User: The target is cytochrome c from Alteromonadaceae: MKKLCLLVCLTLGFTASVTAEGDPEAGKAKSAVCAACHGPDGNSMIDMNPKIAGQHANYLAKQLTEFRLASSTGGAEGRNNAVMNGMAAPLSDQDIADLAAYFSSQEAKPGATPENFVEAGAALYRGGDADRGVTACIACHGPSGNGMQLAGFPDISGQHVAYTTAQLKAFRAGERHNDMNGMMRDVASKLTDEDIEILANYIAGLH

The starting antibody Fv, with each chain numbered sequentially, is: VH: EVQLQQSGPELVQPGASVKISCKTSGYTFTDHDLHWVKQSHGKSLEWIGGIFPDDGFTSYKQSFKDKATLTVDKSSSTAYMELNSLTSEDSAVYYCATEFFEYWGQGTLVTVSA VL: DILLTQSPAILSVSPGERVSFSCRASQSILILVHWFQQRINGSPRLLIEYASLLESGIPSRFSGSGSGTDFTLTINSVESEDIADYYCQQFTQWPYTFGSGTKLEIK

Here is the predicted structure of the unmutated complex.
Amino acid sequence: MKKLCLLVCLTLGFTASVTAEGDPEAGKAKSAVCAACHGPDGNSMIDMNPKIAGQHANYLAKQLTEFRLASSTGGAEGRNNAVMNGMAAPLSDQDIADLAAYFSSQEAKPGATPENFVEAGAALYRGGDADRGVTACIACHGPSGNGMQLAGFPDISGQHVAYTTAQLKAFRAGERHNDMNGMMRDVASKLTDEDIEILANYIAGLH
Amino acid sequence: EVQLQQSGPELVQPGASVKISCKTSGYTFTDHDLHWVKQSHGKSLEWIGGIFPDDGFTSYKQSFKDKATLTVDKSSSTAYMELNSLTSEDSAVYYCATEFFEYWGQGTLVTVSA
Amino acid sequence: DILLTQSPAILSVSPGERVSFSCRASQSILILVHWFQQRINGSPRLLIEYASLLESGIPSRFSGSGSGTDFTLTINSVESEDIADYYCQQFTQWPYTFGSGTKLEIK
Repeated sequence: MKKLCLLVCLTLGFTASVTAEGDPEAGKAKSAVCAACHGPDGNSMIDMNPKIAGQHANYLAKQLTEFRLASSTGGAEGRNNAVMNGMAAPLSDQDIADLAAYFSSQEAKPGATPENFVEAGAALYRGGDADRGVTACIACHGPSGNGMQLAGFPDISGQHVAYTTAQLKAFRAGERHNDMNGMMRDVASKLTDEDIEILANYIAGLH
Repeated sequence: EVQLQQSGPELVQPGASVKISCKTSGYTFTDHDLHWVKQSHGKSLEWIGGIFPDDGFTSYKQSFKDKATLTVDKSSSTAYMELNSLTSEDSAVYYCATEFFEYWGQGTLVTVSA
Repeated sequence: DILLTQSPAILSVSPGERVSFSCRASQSILILVHWFQQRINGSPRLLIEYASLLESGIPSRFSGSGSGTDFTLTINSVESEDIADYYCQQFTQWPYTFGSGTKLEIK
């Protein structure tokens, strides 16, 4: 039920010149170095490396830009990850746009939620926990985990349990701090390790 | 075009039950939560609860847990709310709304005769 | 439950004036606030999503701002068609809650 994108596609074509539009074919040509960790189409087979297939292009561009920023600021700003900082450091703005267009155009492969996490995961993901002040994930990431591109909320659906666990813990600890207005740090700060396990497993089965 | 069309007004006696329908169109019914909201005359809006049509998962505001029952019929893309043991305090307009309250039904007036 | 306090209860302004509606939450709700317009005998109409995102089809004279606990809806130049009740709503967690509303009157 997302309607803003349709209306922004207005009658007149000035829009293409305002932003550097990514070319998915150029992105594919540039993606070979990414494939070792993320797979040729962005469907990583390694649970420590995220699936990036089908992710919103603006989110991918933001992450690559902020990995690059962390490289140039010694980790003081942006998103700090030694491997990705090194990979992003030589990328131009056009390279980032092209890679984002390529991976965003790929189809995400689904994951699964173990049965024992379905009930607890649904409750926590959809309703949060009022007694503990836990914000419901569904408010930003949607009922299927697909996020909302216009608001900058990433698609988290089907992501590897290990990656989701690591990111929620990194936000909770403040080690990952590139979240808009500190929103994910605020959300994660309320989560126990048990909550994180429940959510990471529930999210893995969203599609 | 997303549309939520609710059943018509109800005039009921105290102690009775009423079942309100919300027929949806223009989107995939099973992909999104659907919510119910109460508005008493001259007062603000109050969330009653929500339902995920795909699997029937429901949640309710605590004050409505013994008052309201949410169900769906997936084959007709229709959500239902049943209110039981009606009192004059249940007289209100009741709305259904989509997951993020982007689209609302026209409302169903329930009047419980004193 | 998260309490949303709207003030004032009634705003009376002249056409063309700038008006602001206040919504204060009893705890942080991040940016998870929607604003709704409800004309007499009408259903609520979504104006602003996520504190500041203007809904498609809503005139640009409407804008929203805020994060955390304090949120503002602004009409830059009020028009007669803006006569309505205005509600804020949070959706951070169940139960979802709405503010008490602010009635806009045009002199």

Reply: All structures and changes in binding here are a computational model's predictions, not measurements.

User: What happens with light-chain Glu49→Trp?

Reply: It is a much poorer predicted binder than the starting design, which remains the parent. This framework glutamate forms a salt bridge with target Lys3, while the tryptophan variant cannot be placed reliably on the target. The bulky ring may be hard to accommodate.

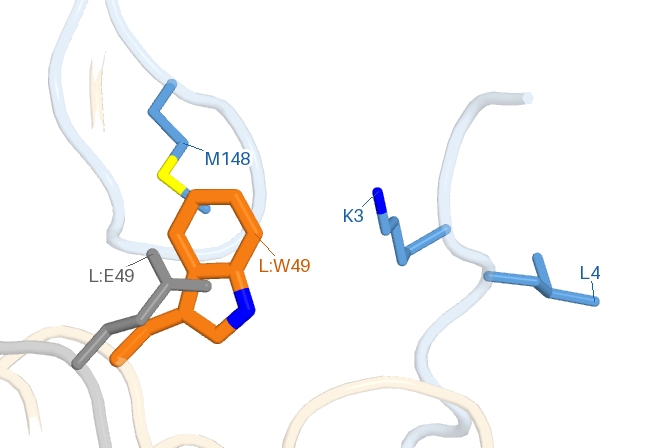
Light-chain Glu49→Trp, with the old side chain gray, the new one orange, and target Lys3, Leu4 and Met148 blue. In every panel, a dashed line is a polar contact in that particular model; a bond that most other predictions lack is treated as absent in the text.

User: How does heavy-chain Phe100→Met fare?

Reply: Predicted binding is about the same. In CDR-H3, phenylalanine rests against target Ala139, whereas methionine only grazes it, so this contact seems to tolerate loosening. The parent stays.

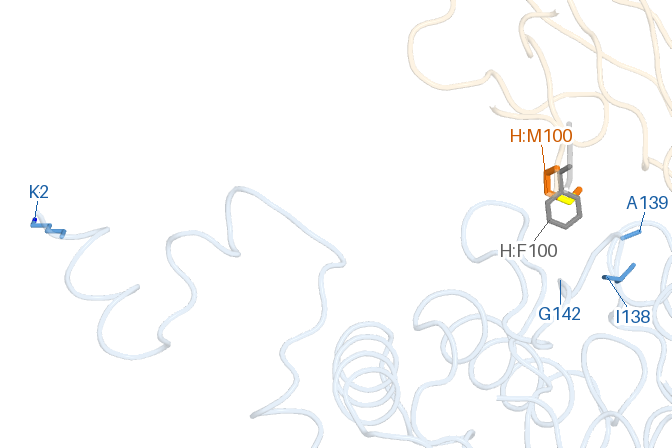
Heavy-chain Phe100→Met with target Ile138, Ala139 and Gly142.

User: And light-chain Tyr96→Met?

Reply: That gives a far poorer predicted binder and is dropped. The CDR-L3 tyrosine only brushes target Arg126 and Ile138, yet with methionine no dependable binding arrangement emerges. Such light contacts do not explain the loss; the ring may support the loop's shape.

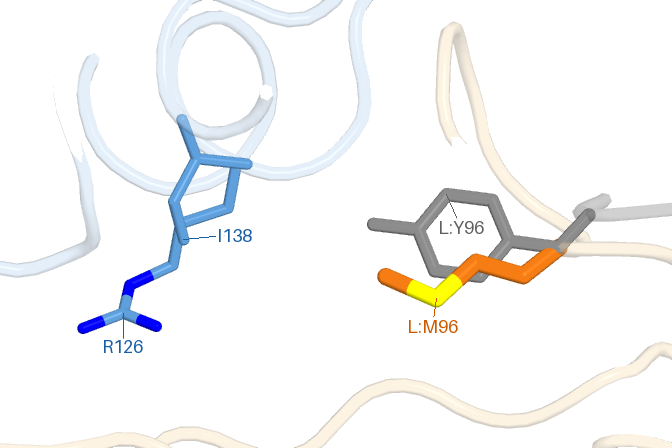
Light-chain Tyr96→Met with target Arg126 and Ile138.

User: What about light-chain Ser56→Asp?

Reply: It is a comparable predicted binder, and serine stays. Neither residue at this CDR-L2 position makes lasting contact with the target. Elsewhere, light-chain Leu30 loses touch with target Met183 at no evident cost.

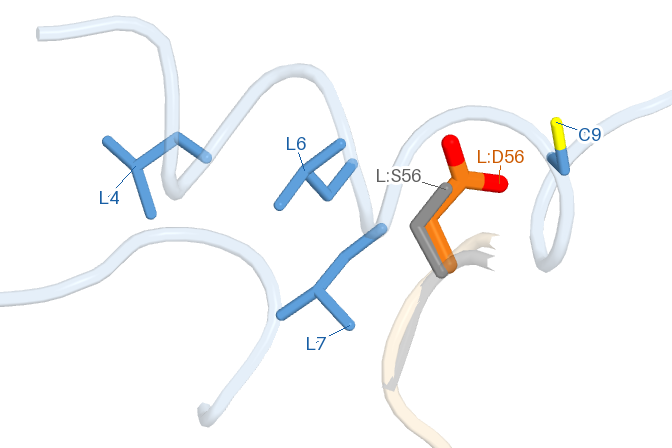
Light-chain Ser56→Asp with target Leu4, Leu6, Leu7 and Cys9.

User: What comes of heavy-chain Glu102→Leu + light-chain Gln93→Ser + light-chain Trp94→Leu?

Reply: Together they make a better predicted binder, which becomes the parent. In CDR-H3, position 102 trades a salt bridge with target Lys3 for nonpolar contact with target Leu4. In CDR-L3, Ser93 keeps glutamine's contact with target Ala130 and adds Gly128. Leu94 gives up tryptophan's contact with target Arg126 but retains the backbone hydrogen bond to Gly127.

Light-chain Gln27 also gains a hydrogen bond to the backbone of target Ala130, and heavy-chain Phe52 reaches target Pro143, while light-chain Leu30 and Leu53 leave target Met183 and Ala151, respectively. This trial cannot assign the gain to any one replacement.

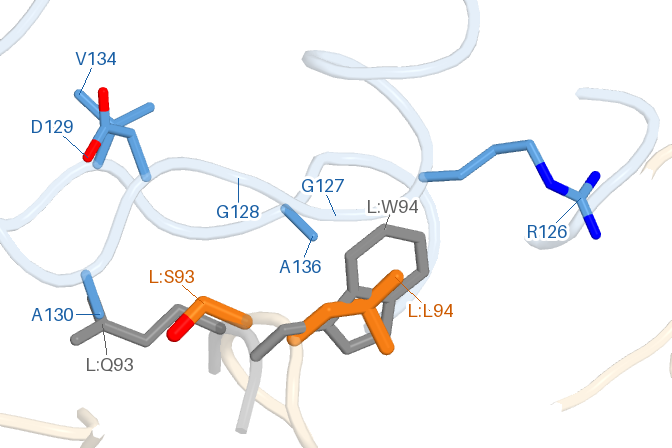
Light-chain Gln93→Ser + Trp94→Leu with target Arg126, Gly127, Gly128 and Ala130.

User: What does light-chain Glu49→Gly do?

Reply: Predicted binding hardly changes, so the parent stands. Here glutamate lies against target Leu4, and glycine has no stable contact. The antibody shifts, bringing heavy-chain Leu102 against target Leu6. Glutamate looks dispensable in this parent, which suggests that tryptophan's earlier problem is bulk.

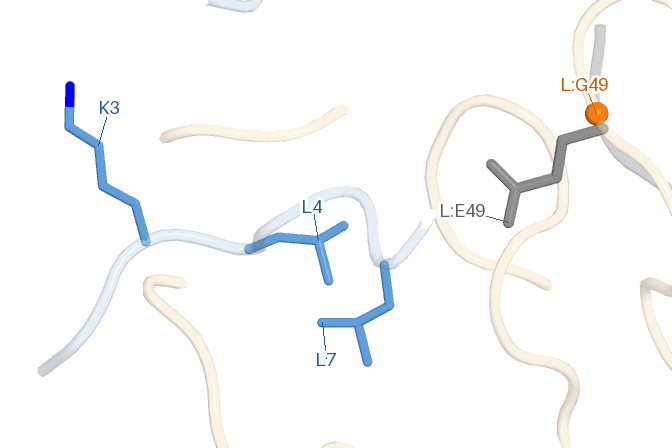
Light-chain Glu49→Gly with target Lys3, Leu4 and Leu7.

User: And heavy-chain Tyr103→Lys?

Reply: It is neither a better nor a poorer predicted binder, and is not kept. The CDR-H3 tyrosine just skims target Lys3, and lysine finds no steady partner, consistent with a peripheral position.

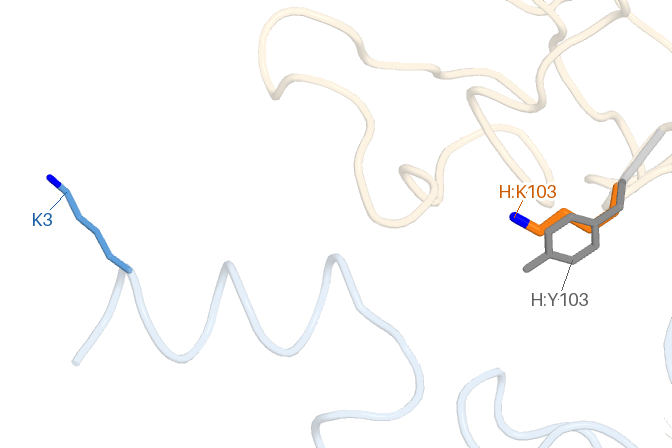
Heavy-chain Tyr103→Lys with target Lys3.

User: How about light-chain Ile31→Val + Ser56→Asp + Tyr96→Phe?

Reply: The combination is a much poorer predicted binder and is discarded. In CDR-L1, isoleucine sits against target Met183, which the shorter valine scarcely reaches. Position 56 loses a faint contact with target Leu7, and position 96 those with target Arg126 and Ile138. Light-chain Ser93 also leaves target Gly128. Since Ser56→Asp alone is neutral in the starting design, suspicion falls on the shortened side chain or the missing tyrosine hydroxyl, but neither is isolated.

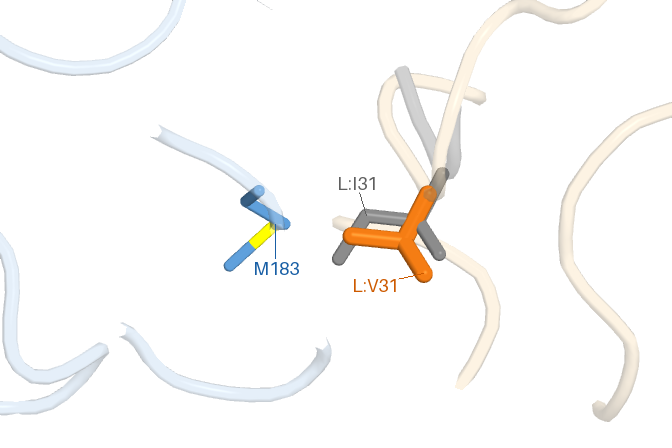
Light-chain Ile31→Val with target Met183.

User: What happens with heavy-chain Phe57→Trp + heavy-chain Tyr103→Phe + light-chain Glu49→His?

Reply: This predicted binder is on a par with the parent, which stays. In CDR-H2, phenylalanine contacts target Ala122 and Arg126, and tryptophan keeps only Arg126. Position 103 moves from grazing target Lys3 to resting on Leu4, while position 49 leaves target Leu4 and just reaches Val8. The binding orientation shifts, and gains and losses may cancel.

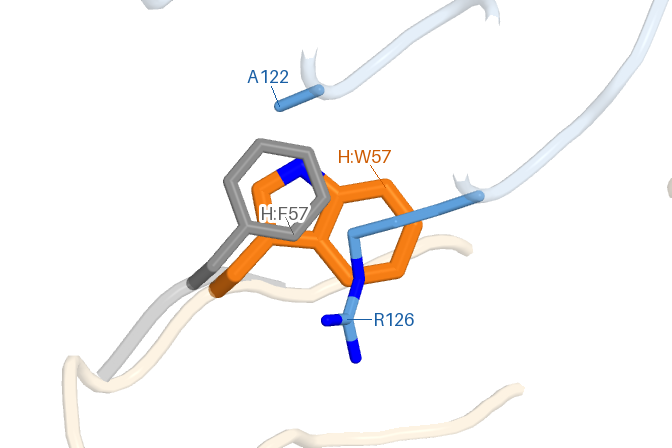
Heavy-chain Phe57→Trp with target Ala122 and Arg126.

User: What about light-chain Ser93→Pro?

Reply: A far poorer predicted binder results, so serine remains. Serine fits against target Gly128 and Ala130, whereas the proline variant has no trustworthy placement. Proline restricts the backbone and may distort the stretch where light-chain residues 92 and 94 hydrogen-bond to the target's main chain.

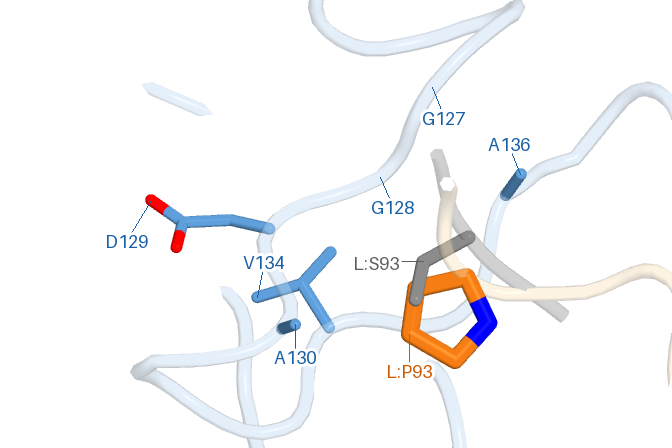
Light-chain Ser93→Pro with target Gly127, Gly128, Ala130 and Ala136.

User: How does heavy-chain Glu99→Arg fare?

Reply: It is a better predicted binder and is carried forward. The CDR-H3 glutamate touches target Pro143, but arginine makes no persistent contact, and light-chain Ser93 slips away from target Gly128. The contacts do not explain the gain. Reversing the charge might help through longer-range electrostatics or the loop's conformation.

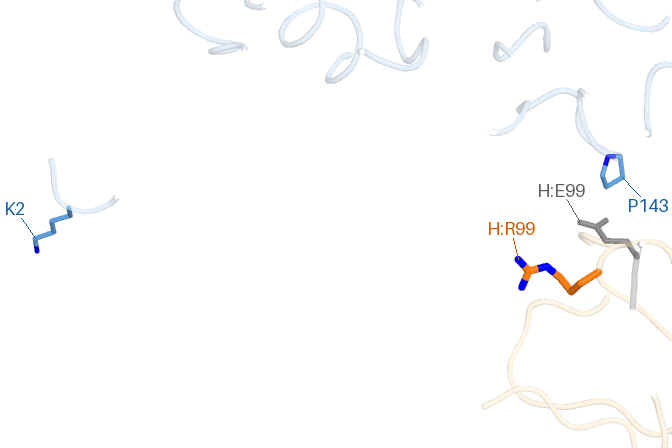
Heavy-chain Glu99→Arg with target Lys2 and Pro143.

User: And light-chain Ser93→Gln?

Reply: Restoring the original residue makes a much poorer predicted binder, and the parent is unchanged. Both side chains contact target Ala130, but with glutamine, light-chain Gln27 loses its hydrogen bond to that residue's backbone. Light-chain Leu30 also parts from target Thr135, and heavy-chain Phe100 from target Ile138. The smaller serine probably lets the surrounding loops settle closer.

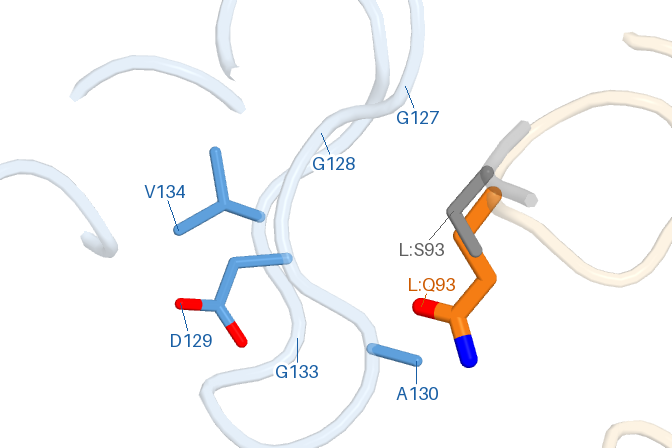
Light-chain Ser93→Gln with target Gly128, Asp129 and Ala130.

User: What comes of heavy-chain Asp33→Ser + heavy-chain Phe52→Leu + light-chain Leu32→Pro?

Reply: This is a far poorer predicted binder, and none of the replacements is kept. In the parent, CDR-H1 Asp33 forms a salt bridge with target Arg126, CDR-H2 Phe52 lies against target Arg126 and Pro143, and CDR-L1 Leu32 meets target Ala139. The variant yields no reliable complex. The lost charge, the lost ring or the rigid proline could each be responsible.

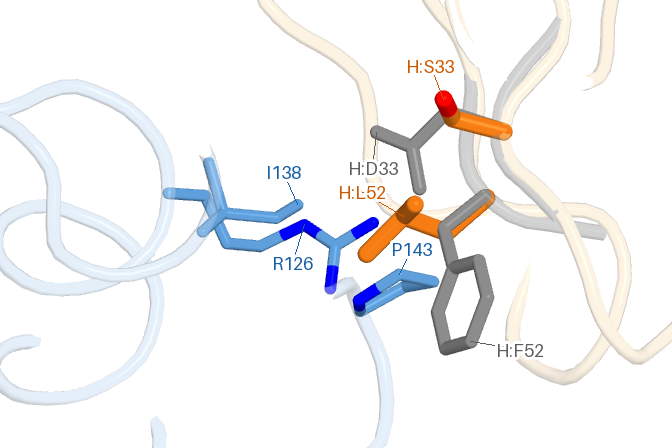
Heavy-chain Asp33→Ser + Phe52→Leu, overlaid on the parent's pose, with target Arg126, Ile138 and Pro143.

User: What does light-chain Leu94→Phe do?

Reply: It produces a better predicted binder, the new parent. Like leucine, phenylalanine contacts target Gly127 and shares a backbone hydrogen bond with it, but it also reaches target Arg126. A flat ring against arginine plausibly helps. The arginine's salt bridge passes from heavy-chain Asp33 to Asp55, and heavy-chain Phe52 moves from target Pro143 to Ile138.

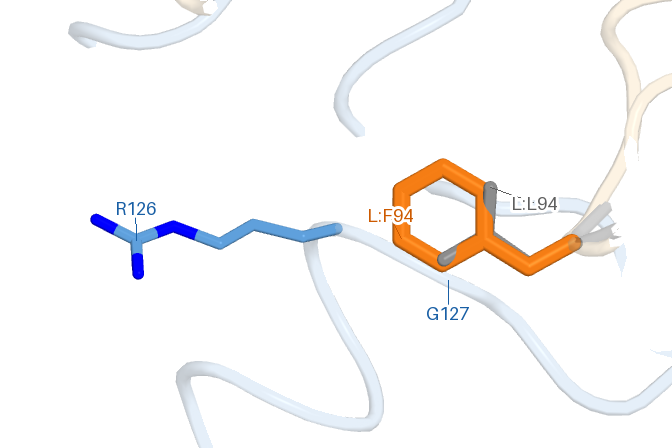
Light-chain Leu94→Phe with target Arg126 and Gly127.

User: How about light-chain Tyr96→Ile?

Reply: The variant is a poorer predicted binder, so tyrosine stays. Its glancing contacts with target Arg126 and Ile138 disappear with isoleucine. As with methionine, the result suggests a structural role that a nonpolar side chain alone does not fill.

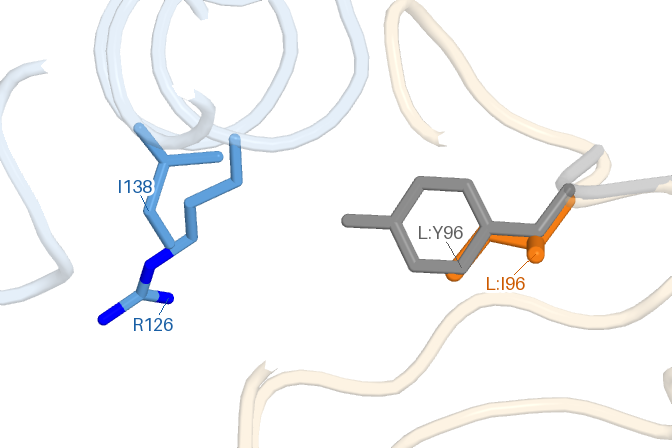
Light-chain Tyr96→Ile with target Arg126 and Ile138.

User: And heavy-chain Phe52→Asp?

Reply: Aspartate makes a poorer predicted binder and is not adopted. Phenylalanine contacts target Arg126 and Ile138; aspartate stays against the arginine and adds a salt bridge, but loses the isoleucine. With heavy-chain Asp55 already pairing with that arginine, another acid may not repay the lost nonpolar surface.

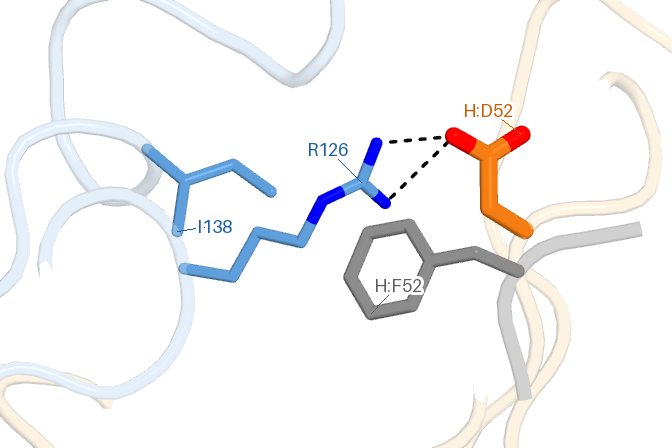
Heavy-chain Phe52→Asp with target Arg126 and Ile138.

User: Which design is best overall?

Reply: The one carrying heavy-chain Glu99→Arg + Glu102→Leu and light-chain Gln93→Ser + Trp94→Phe. It is a far better predicted binder than the start, and its interface is modelled with confidence.

Its sequence is: VH: EVQLQQSGPELVQPGASVKISCKTSGYTFTDHDLHWVKQSHGKSLEWIGGIFPDDGFTSYKQSFKDKATLTVDKSSSTAYMELNSLTSEDSAVYYCATRFFLYWGQGTLVTVSA VL: DILLTQSPAILSVSPGERVSFSCRASQSILILVHWFQQRINGSPRLLIEYASLLESGIPSRFSGSGSGTDFTLTINSVESEDIADYYCQQFTSFPYTFGSGTKLEIK

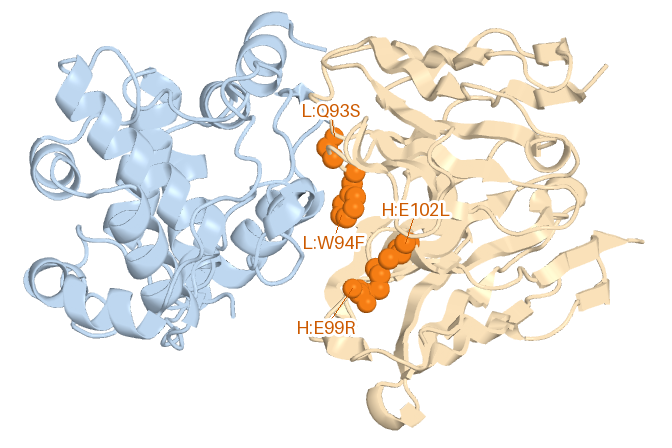
The whole final complex, with the target pale blue, the binder pale orange and side chains that differ from the start as orange spheres.

User: What does this target want from a binder?

Reply: The predictions favor surrounding target Arg126 with aromatic rings, from heavy-chain Phe52 and Phe57 and light-chain Phe94, plus an acidic partner in heavy-chain Asp55.

They also favor a close fit to the target's backbone. Light-chain Thr92 and Phe94 make main-chain hydrogen bonds with target Ala136 and Gly127, while light-chain Gln27 and Tyr50 bond to the backbone of target Ala130 and Ala139. A small serine at light-chain 93 appears to permit that fit.

Nonpolar contacts fill out the interface. Heavy-chain Phe100 and light-chain Leu32 and Phe91 surround target Ala139, light-chain Ile31 meets target Met183, and light-chain Tyr50 covers target Met148 and Phe153. Arginine is preferred to glutamate at heavy-chain 99, and tyrosine is favored at light-chain 96, despite little or no direct contact. Heavy-chain Leu102 is carried along, but its own contribution is unknown.

Light-chain 56 and heavy-chain 103 look tolerant. The predictions argue against tryptophan at light-chain 49, proline or glutamine at light-chain 93, methionine or isoleucine at light-chain 96, and trading the ring at heavy-chain 52 for another salt bridge.